# Designing a nanobody against a T-cell receptor beta chain

The target is the T-cell receptor beta chain V region LB2: MNKWVFCWVTLCLLTVETTHGDGGIITQTPKFLIGQEGQKLTLKCQQNFNHDTMYWYRQDSGKGLRLIYYSITENDLQKGDLSEGYDASREKKSSFSLTVTSAQKNEMTVFLCASSIRLASAETLYFGSGTRLTVL

The starting binder is a nanobody (VHH): QVQLVESGGGMVQPGGSLRLSCAASGFYDKVPGASWVRRAPGKGPEWVSYILIDDDYTIYADSVKGRFTISRDNAKNTLYLQMNSLKPEDTALYYCARKVPNYGKITEYWGQGTQVTVSS

In silico complex, binder last:
Amino acid sequence: MNKWVFCWVTLCLLTVETTHGDGGIITQTPKFLIGQEGQKLTLKCQQNFNHDTMYWYRQDSGKGLRLIYYSITENDLQKGDLSEGYDASREKKSSFSLTVTSAQKNEMTVFLCASSIRLASAETLYFGSGTRLTVL
Amino acid sequence: QVQLVESGGGMVQPGGSLRLSCAASGFYDKVPGASWVRRAPGKGPEWVSYILIDDDYTIYADSVKGRFTISRDNAKNTLYLQMNSLKPEDTALYYCARKVPNYGKITEYWGQGTQVTVSS
């Protein structure tokens, strides 16, 4: 059995888990992502809360959070206020991916995943810790 | 056109108090409720509190219950967060947010945030 270190492209690893009050976890991967202009980039989010609704937000310095896509239940996909330039996929009840369809040069931004029991204005949102994207 | 602007942040010692405000403008329709969300350095955002506009229904994260009070002045279209017994872990950028239903879709509005720093 050969032993070797497989390195995926840039980041093997950085999974940042955020523990919440009922012991649930939201995991965003990767924590840091470096991309090139025009590149198609995919971010992953998983939650073990068994929550119906999942969300992707974008956070830029000096701006409030902007909703990109959300998914009310596991067979649903809804556009947020800022869906242009993105695609999303609810692969499972626990898994919601965001794709940046064409990365723009010199952008530095944070993508935030969140989940809630259901879509309601009064429901608590549980956030992941974010994925920082830097585009060269 | 539509804006949410937070204010009232600042530096305060542990045990102190602050009152945050969120002024809303450009909203023509009644919005059912509003939230406070905070982000501490190096962490993801944490939902803090929610208020329904018409029913005095309020809910709080466990981390702030008994110390923070959300309220609203409908005549001024302004949301408040009274923060008492502040701790260093309350240090964060505080956002207000509103969700507006629109033709089977939800539009979200977020302010730019106001900084609260709790340190000796």

Residues are numbered sequentially along each chain, not by an antibody scheme. The site spans target strands carrying Tyr55, Tyr57, Gln59, Leu67 and Tyr70, and loops that include Asp76, Asp81 and the stretch from Leu119 to Leu125. The nanobody initially meets it with its framework and its CDR2 and CDR3 loops. All structures and binding effects here are computed, not measured.

## CDR3 and the target's strands

What happens on changing binder Glu108 to His? The glutamate hydrogen-bonds to target Tyr57, rests against Tyr57 and Leu67, and bonds through its backbone to Asp81.

Prediction: Computed binding goes down sharply, and the starting design stays. No reliable binding arrangement emerges, but a bulkier, mostly neutral ring probably cannot replace the carboxylate beside the tyrosine's hydroxyl.

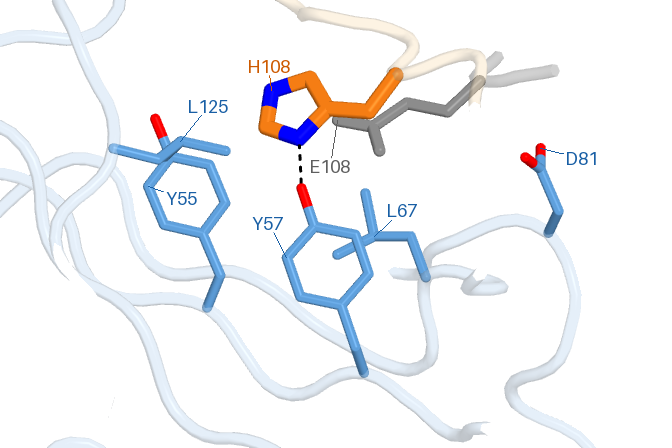
Binder Glu108 (gray) to His (orange), with target residues including Tyr57, Leu67 and Asp81 in blue. Each close-up shows one of several predicted models, with close polar atoms joined by dashes; the text goes by what most predictions agree on, which may be fewer bonds.

What about Lys105 to Asp together with Ile106 to Leu? The lysine grazes target Tyr70, Lys79 and Gly80, while the isoleucine contacts target Leu119 and makes a backbone hydrogen bond to Tyr70.

Prediction: This design underperforms in silico and is dropped. Its placement on the target is uncertain. The charge reversal may matter, but the pair does not separate the two effects.

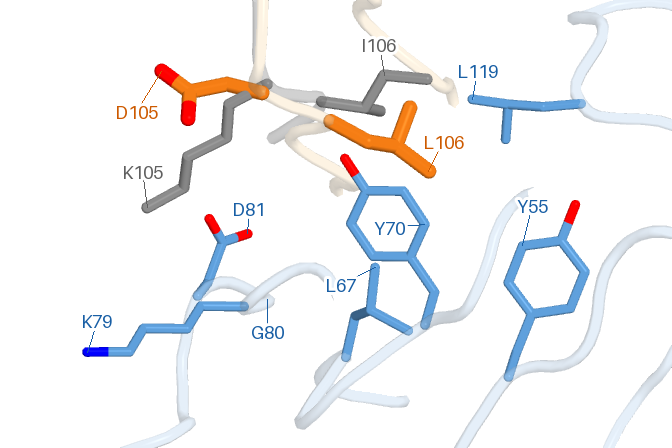
Binder Lys105 to Asp and Ile106 to Leu, with target Tyr70, Lys79, Asp81 and Leu119.

## The CDR2 edge

Binder Ile59 lies against target Ala122. What does Ile59 to Val do?

Prediction: Computed binding is essentially unchanged, so isoleucine stays. Valine, one carbon smaller, keeps no consistent contact, which suggests that this one contributes little.

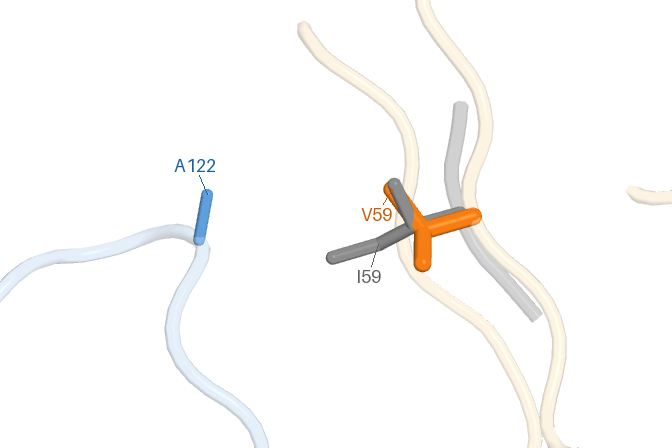
Binder Ile59 to Val, with target Ala122.

## CDR3 between strands and loops

How does Lys105 to Trp fare, given the lysine's glancing contact with target Tyr70, Lys79 and Gly80?

Prediction: It is predicted to bind more weakly than the starting design, which is retained. No dependable complex is available to explain why. A flexible, positive side chain may suit this peripheral position better than a large ring.

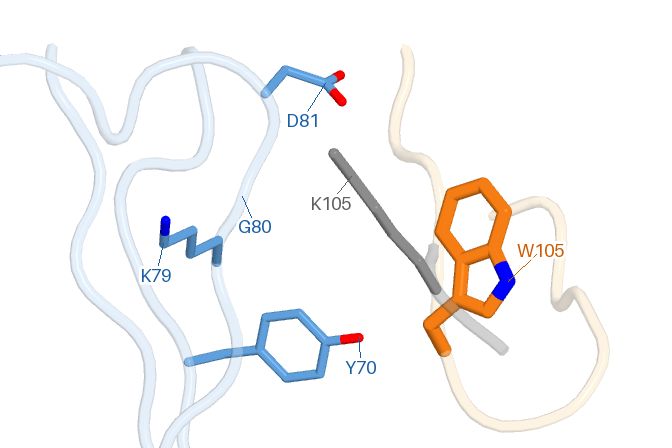
Binder Lys105 to Trp, with target Tyr70, Lys79, Gly80 and Asp81.

Binder Pro101 has no lasting contact with the target. What follows from Pro101 to Ile?

Prediction: Computed binding goes up, making this the best design so far. Ile101 settles against target Leu119 and Ala120. Binder Gly104 gains a backbone hydrogen bond to target Tyr70, and binder Ile106 reaches target Tyr55 and Leu67. Binder Glu108 and Trp110 lose their packing against target Leu67 and Tyr57, respectively. Added hydrophobic contact probably helps, and removing proline's backbone restraint may let the loop reseat.

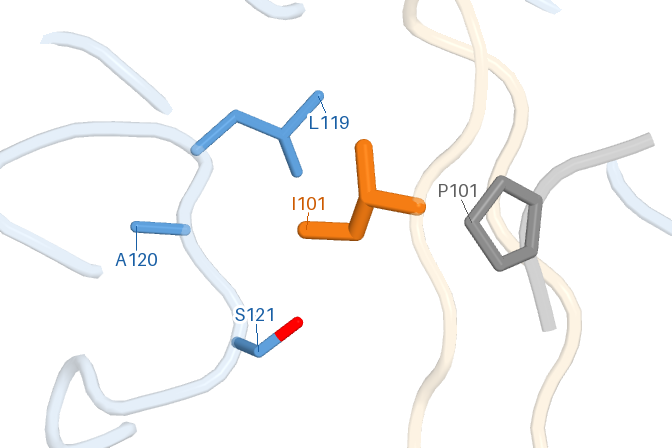
Binder Pro101 to Ile, with target Leu119, Ala120 and Ser121.

What comes of combining Gly104 to Tyr with Lys105 to Trp? The glycine's backbone bonds to target Tyr70, which the lysine only brushes.

Prediction: The design is predicted to bind far more weakly and is set aside. Tyr104 merely skims target Tyr70 and Gln78, and Trp105 skims Tyr70. The backbone bond disappears, and binder Ile106 leaves target Tyr55. Adjacent bulky rings may unseat the loop while burying little surface.

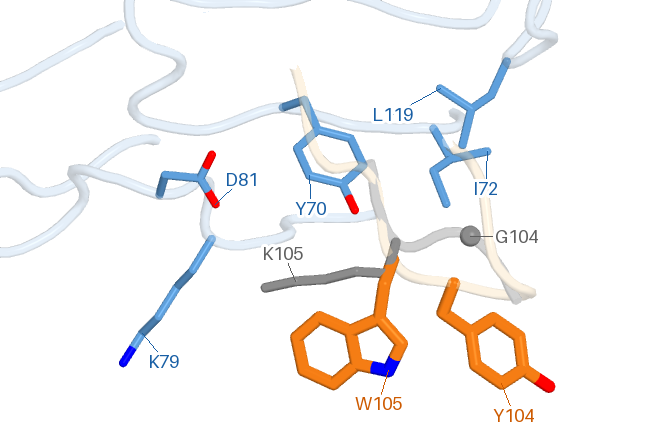
Binder Gly104 to Tyr and Lys105 to Trp, with target Tyr70, Ile72 and Lys79.

Binder Glu108 still touches and hydrogen-bonds to target Tyr57. What is the effect of Glu108 to Gly?

Prediction: Computed binding falls steeply, so glutamate stays. The complex has no well-defined arrangement. As with histidine, losing the carboxylate is a plausible cause, and glycine may also loosen the backbone.

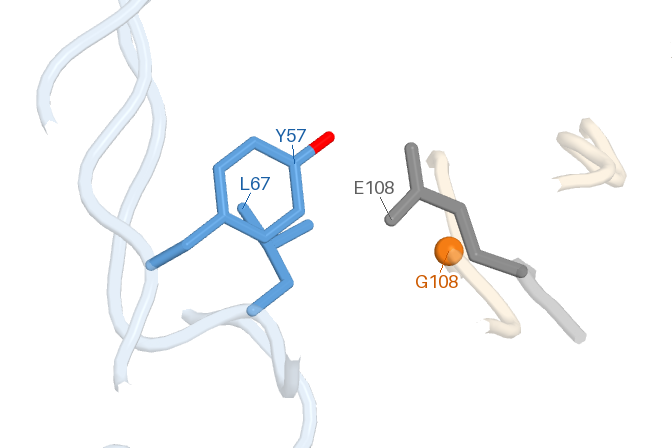
Binder Glu108 to Gly, with target Tyr57 and Leu67.

What does Ile106 to Leu do alone? The isoleucine now sits among target Tyr55, Leu67, Tyr70 and Leu119, its backbone bonded to Tyr70.

Prediction: It outperforms the best design so far in silico and is carried forward. Leucine keeps the same partners, while a hydrogen bond from binder Tyr50 to target Ser121, seen at the start, reappears. The local contacts do not explain the gain, though leucine's branching may fit this hydrophobic patch better. The earlier paired loss may therefore reflect Asp105, or the proline then at position 101.

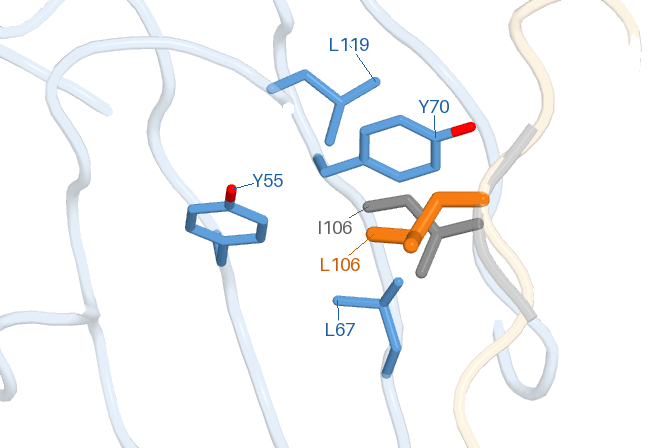
Binder Ile106 to Leu, with target Tyr55, Leu67, Tyr70 and Leu119.

## The target loop around Ser121

Binder Lys99 leans on target Ser121 and Leu125. How does Lys99 to Phe compare?

Prediction: Computed binding goes down, and lysine is kept. The ring contacts target Ala120 and Leu125, and binder Trp110 reaches target Phe127, but binder Tyr50 loses both its hydrogen bond and its packing with Ser121. A rigid ring may suit this loop less well than a flexible chain.

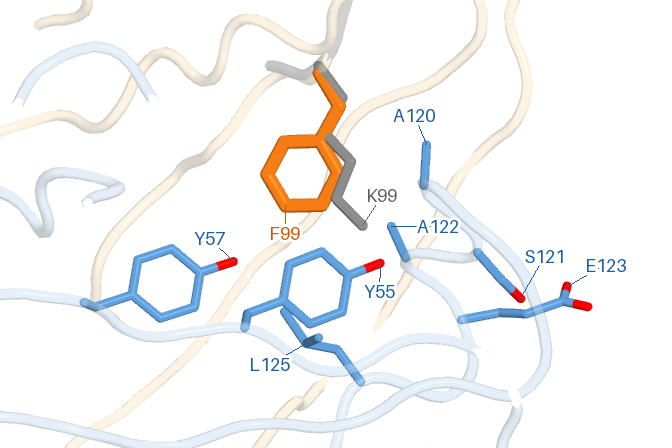
Binder Lys99 to Phe, with target Ala120, Ser121 and Leu125.

What about Tyr50 to Pro? The tyrosine hydrogen-bonds to target Ser121 and covers Ser121 and Ala122.

Prediction: This design underperforms by a wide margin in silico and is discarded. Proline scarcely reaches Ala122, and a new bond from binder Lys99 to the backbone of target Glu123 does not compensate. The likely costs are the missing ring and hydroxyl, and perhaps a distorted binder backbone.

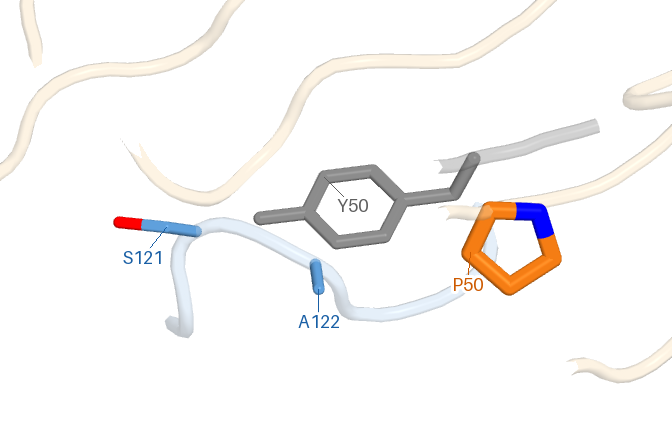
Binder Tyr50 to Pro, with target Ser121 and Ala122.

## Along CDR3

What results from Ile101 to Asn plus Glu108 to Asp? The isoleucine contacts target Leu119 and Ala120, and the glutamate bonds to target Tyr57.

Prediction: The pair is predicted to bind much more weakly and is not kept. Asn101 makes no stable contact, and binder Lys99 slips off target Ser121. Asp108 keeps the Tyr57 bond and adds target Leu67, while binder Tyr95 and Trp110 gain packing. This points to the lost hydrophobic contact at position 101, without isolating it.

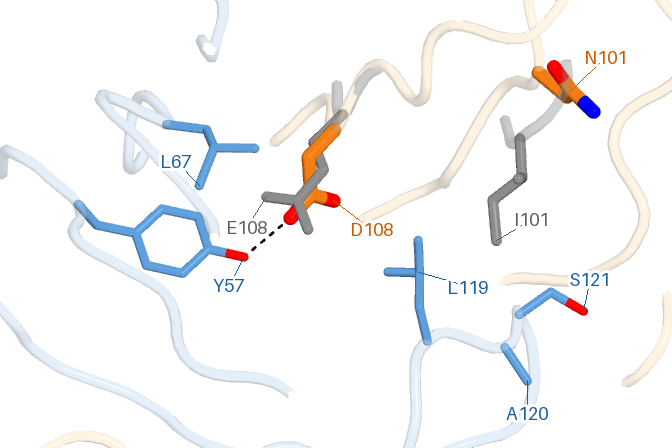
Binder Ile101 to Asn and Glu108 to Asp, with target Tyr57, Leu67, Leu119 and Ala120.

How do Tyr103 to Gly and Gly104 to Arg fare together? The tyrosine has no regular target partner, and the glycine now only grazes target Tyr70, Ile72 and Leu119.

Prediction: The design is predicted to bind more tightly, and both substitutions are carried forward. Arg104 forms a salt bridge with target Asp76, lies along Ile72 and bonds through its backbone to Tyr70. Binder Pro32, in CDR1, also meets target Ser121. Arginine's long stem and positive tip seem well matched here, though Gly103 may help the loop turn, so neither gets sole credit.

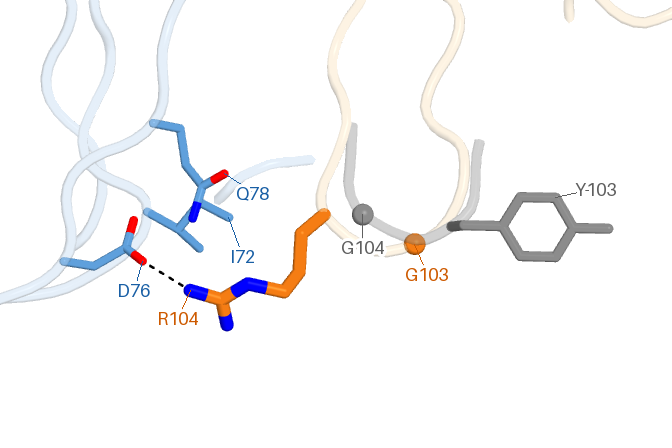
Binder Tyr103 to Gly and Gly104 to Arg, with target Ile72, Asp76 and Gln78.

With binder Glu108 still bonded to target Tyr57, what does Glu108 to Asp do by itself?

Prediction: Computed binding holds about level, and glutamate remains. Aspartate preserves the bond and touches target Leu67, while binder Trp110 gains target Tyr57 and Phe127. The carboxylate apparently matters more than side-chain length, which further implicates Asn101 in the earlier pair.

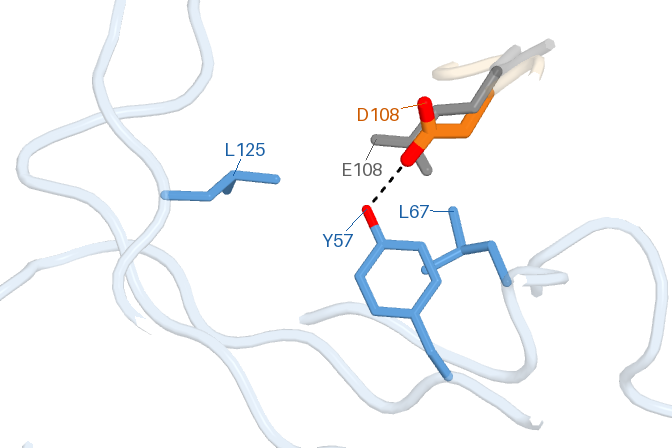
Binder Glu108 to Asp, with target Tyr57, Leu67 and Leu125.

Binder Lys99 now makes only faint contact with target Ala120, Ser121, Glu123 and Leu125. What does Lys99 to Phe do in this setting?

Prediction: It again underperforms in silico and is dropped. The ring meets target Ala122 and Leu125, and binder Glu108 regains target Leu67, but binder Pro32 loses Ser121. Both phenylalanine designs disturb a contact with that serine, a possible shared cause.

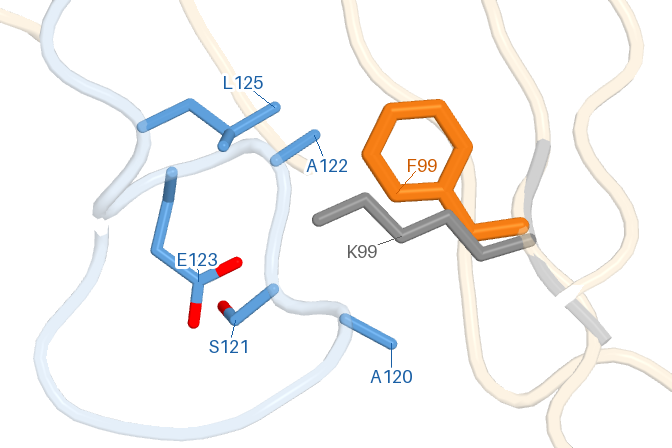
Binder Lys99 to Phe, with target Ser121, Ala122, Glu123 and Leu125.

Binder Thr107 lightly touches target Asp81. What follows from Thr107 to Lys?

Prediction: The design is predicted to bind about as tightly, so threonine stays. Lysine rests against Asp81 and forms a salt bridge with it, while binder Pro32 loses target Ser121. That loss, or the cost of stripping water from the charges, may cancel the benefit.

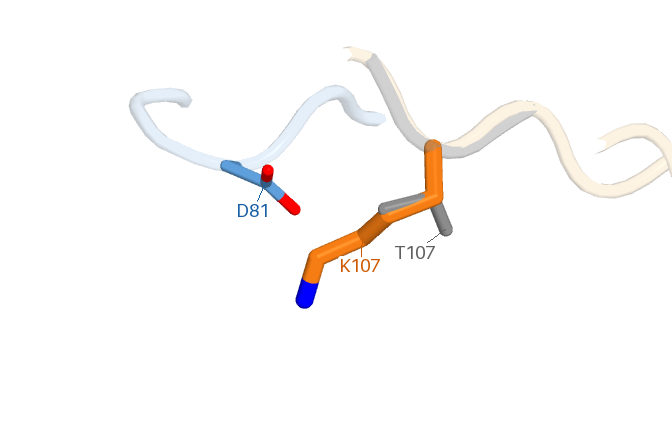
Binder Thr107 to Lys, with target Asp81.

## The whole interface

The best design overall combines Pro101 to Ile, Tyr103 to Gly, Gly104 to Arg and Ile106 to Leu. It is predicted to bind far more tightly than the start, through a confidently modelled interface.

Its sequence is: QVQLVESGGGMVQPGGSLRLSCAASGFYDKVPGASWVRRAPGKGPEWVSYILIDDDYTIYADSVKGRFTISRDNAKNTLYLQMNSLKPEDTALYYCARKVINGRKLTEYWGQGTQVTVSS

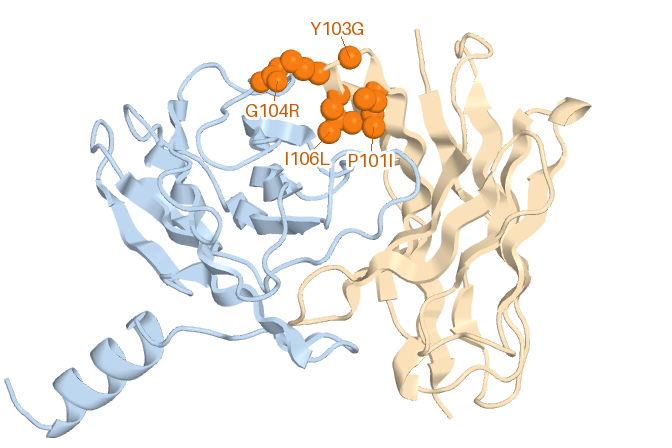
The final complex, with the target pale blue, the binder pale orange and side chains that differ from the start as orange spheres.

The predictions favor aliphatic side chains in CDR3: isoleucine at 101 against target Leu119 and Ala120, and leucine at 106 among target Tyr55, Leu67, Tyr70 and Leu119. They also favor a carboxylate at 108 for target Tyr57, tyrosine at 50 for target Ser121, and arginine at 104, alongside glycine at 103, for target Asp76. Binder framework residues Arg39, Pro45, Trp47, Tyr95, Trp110 and Gly111 extend the interface, though alternatives there are untested.

The predictions disfavor aromatic rings at binder positions 99 and 105, proline at 50, loss of the acid at 108 and, probably, a small polar residue at 101. A new contact alone, even a salt bridge, does not guarantee better computed binding.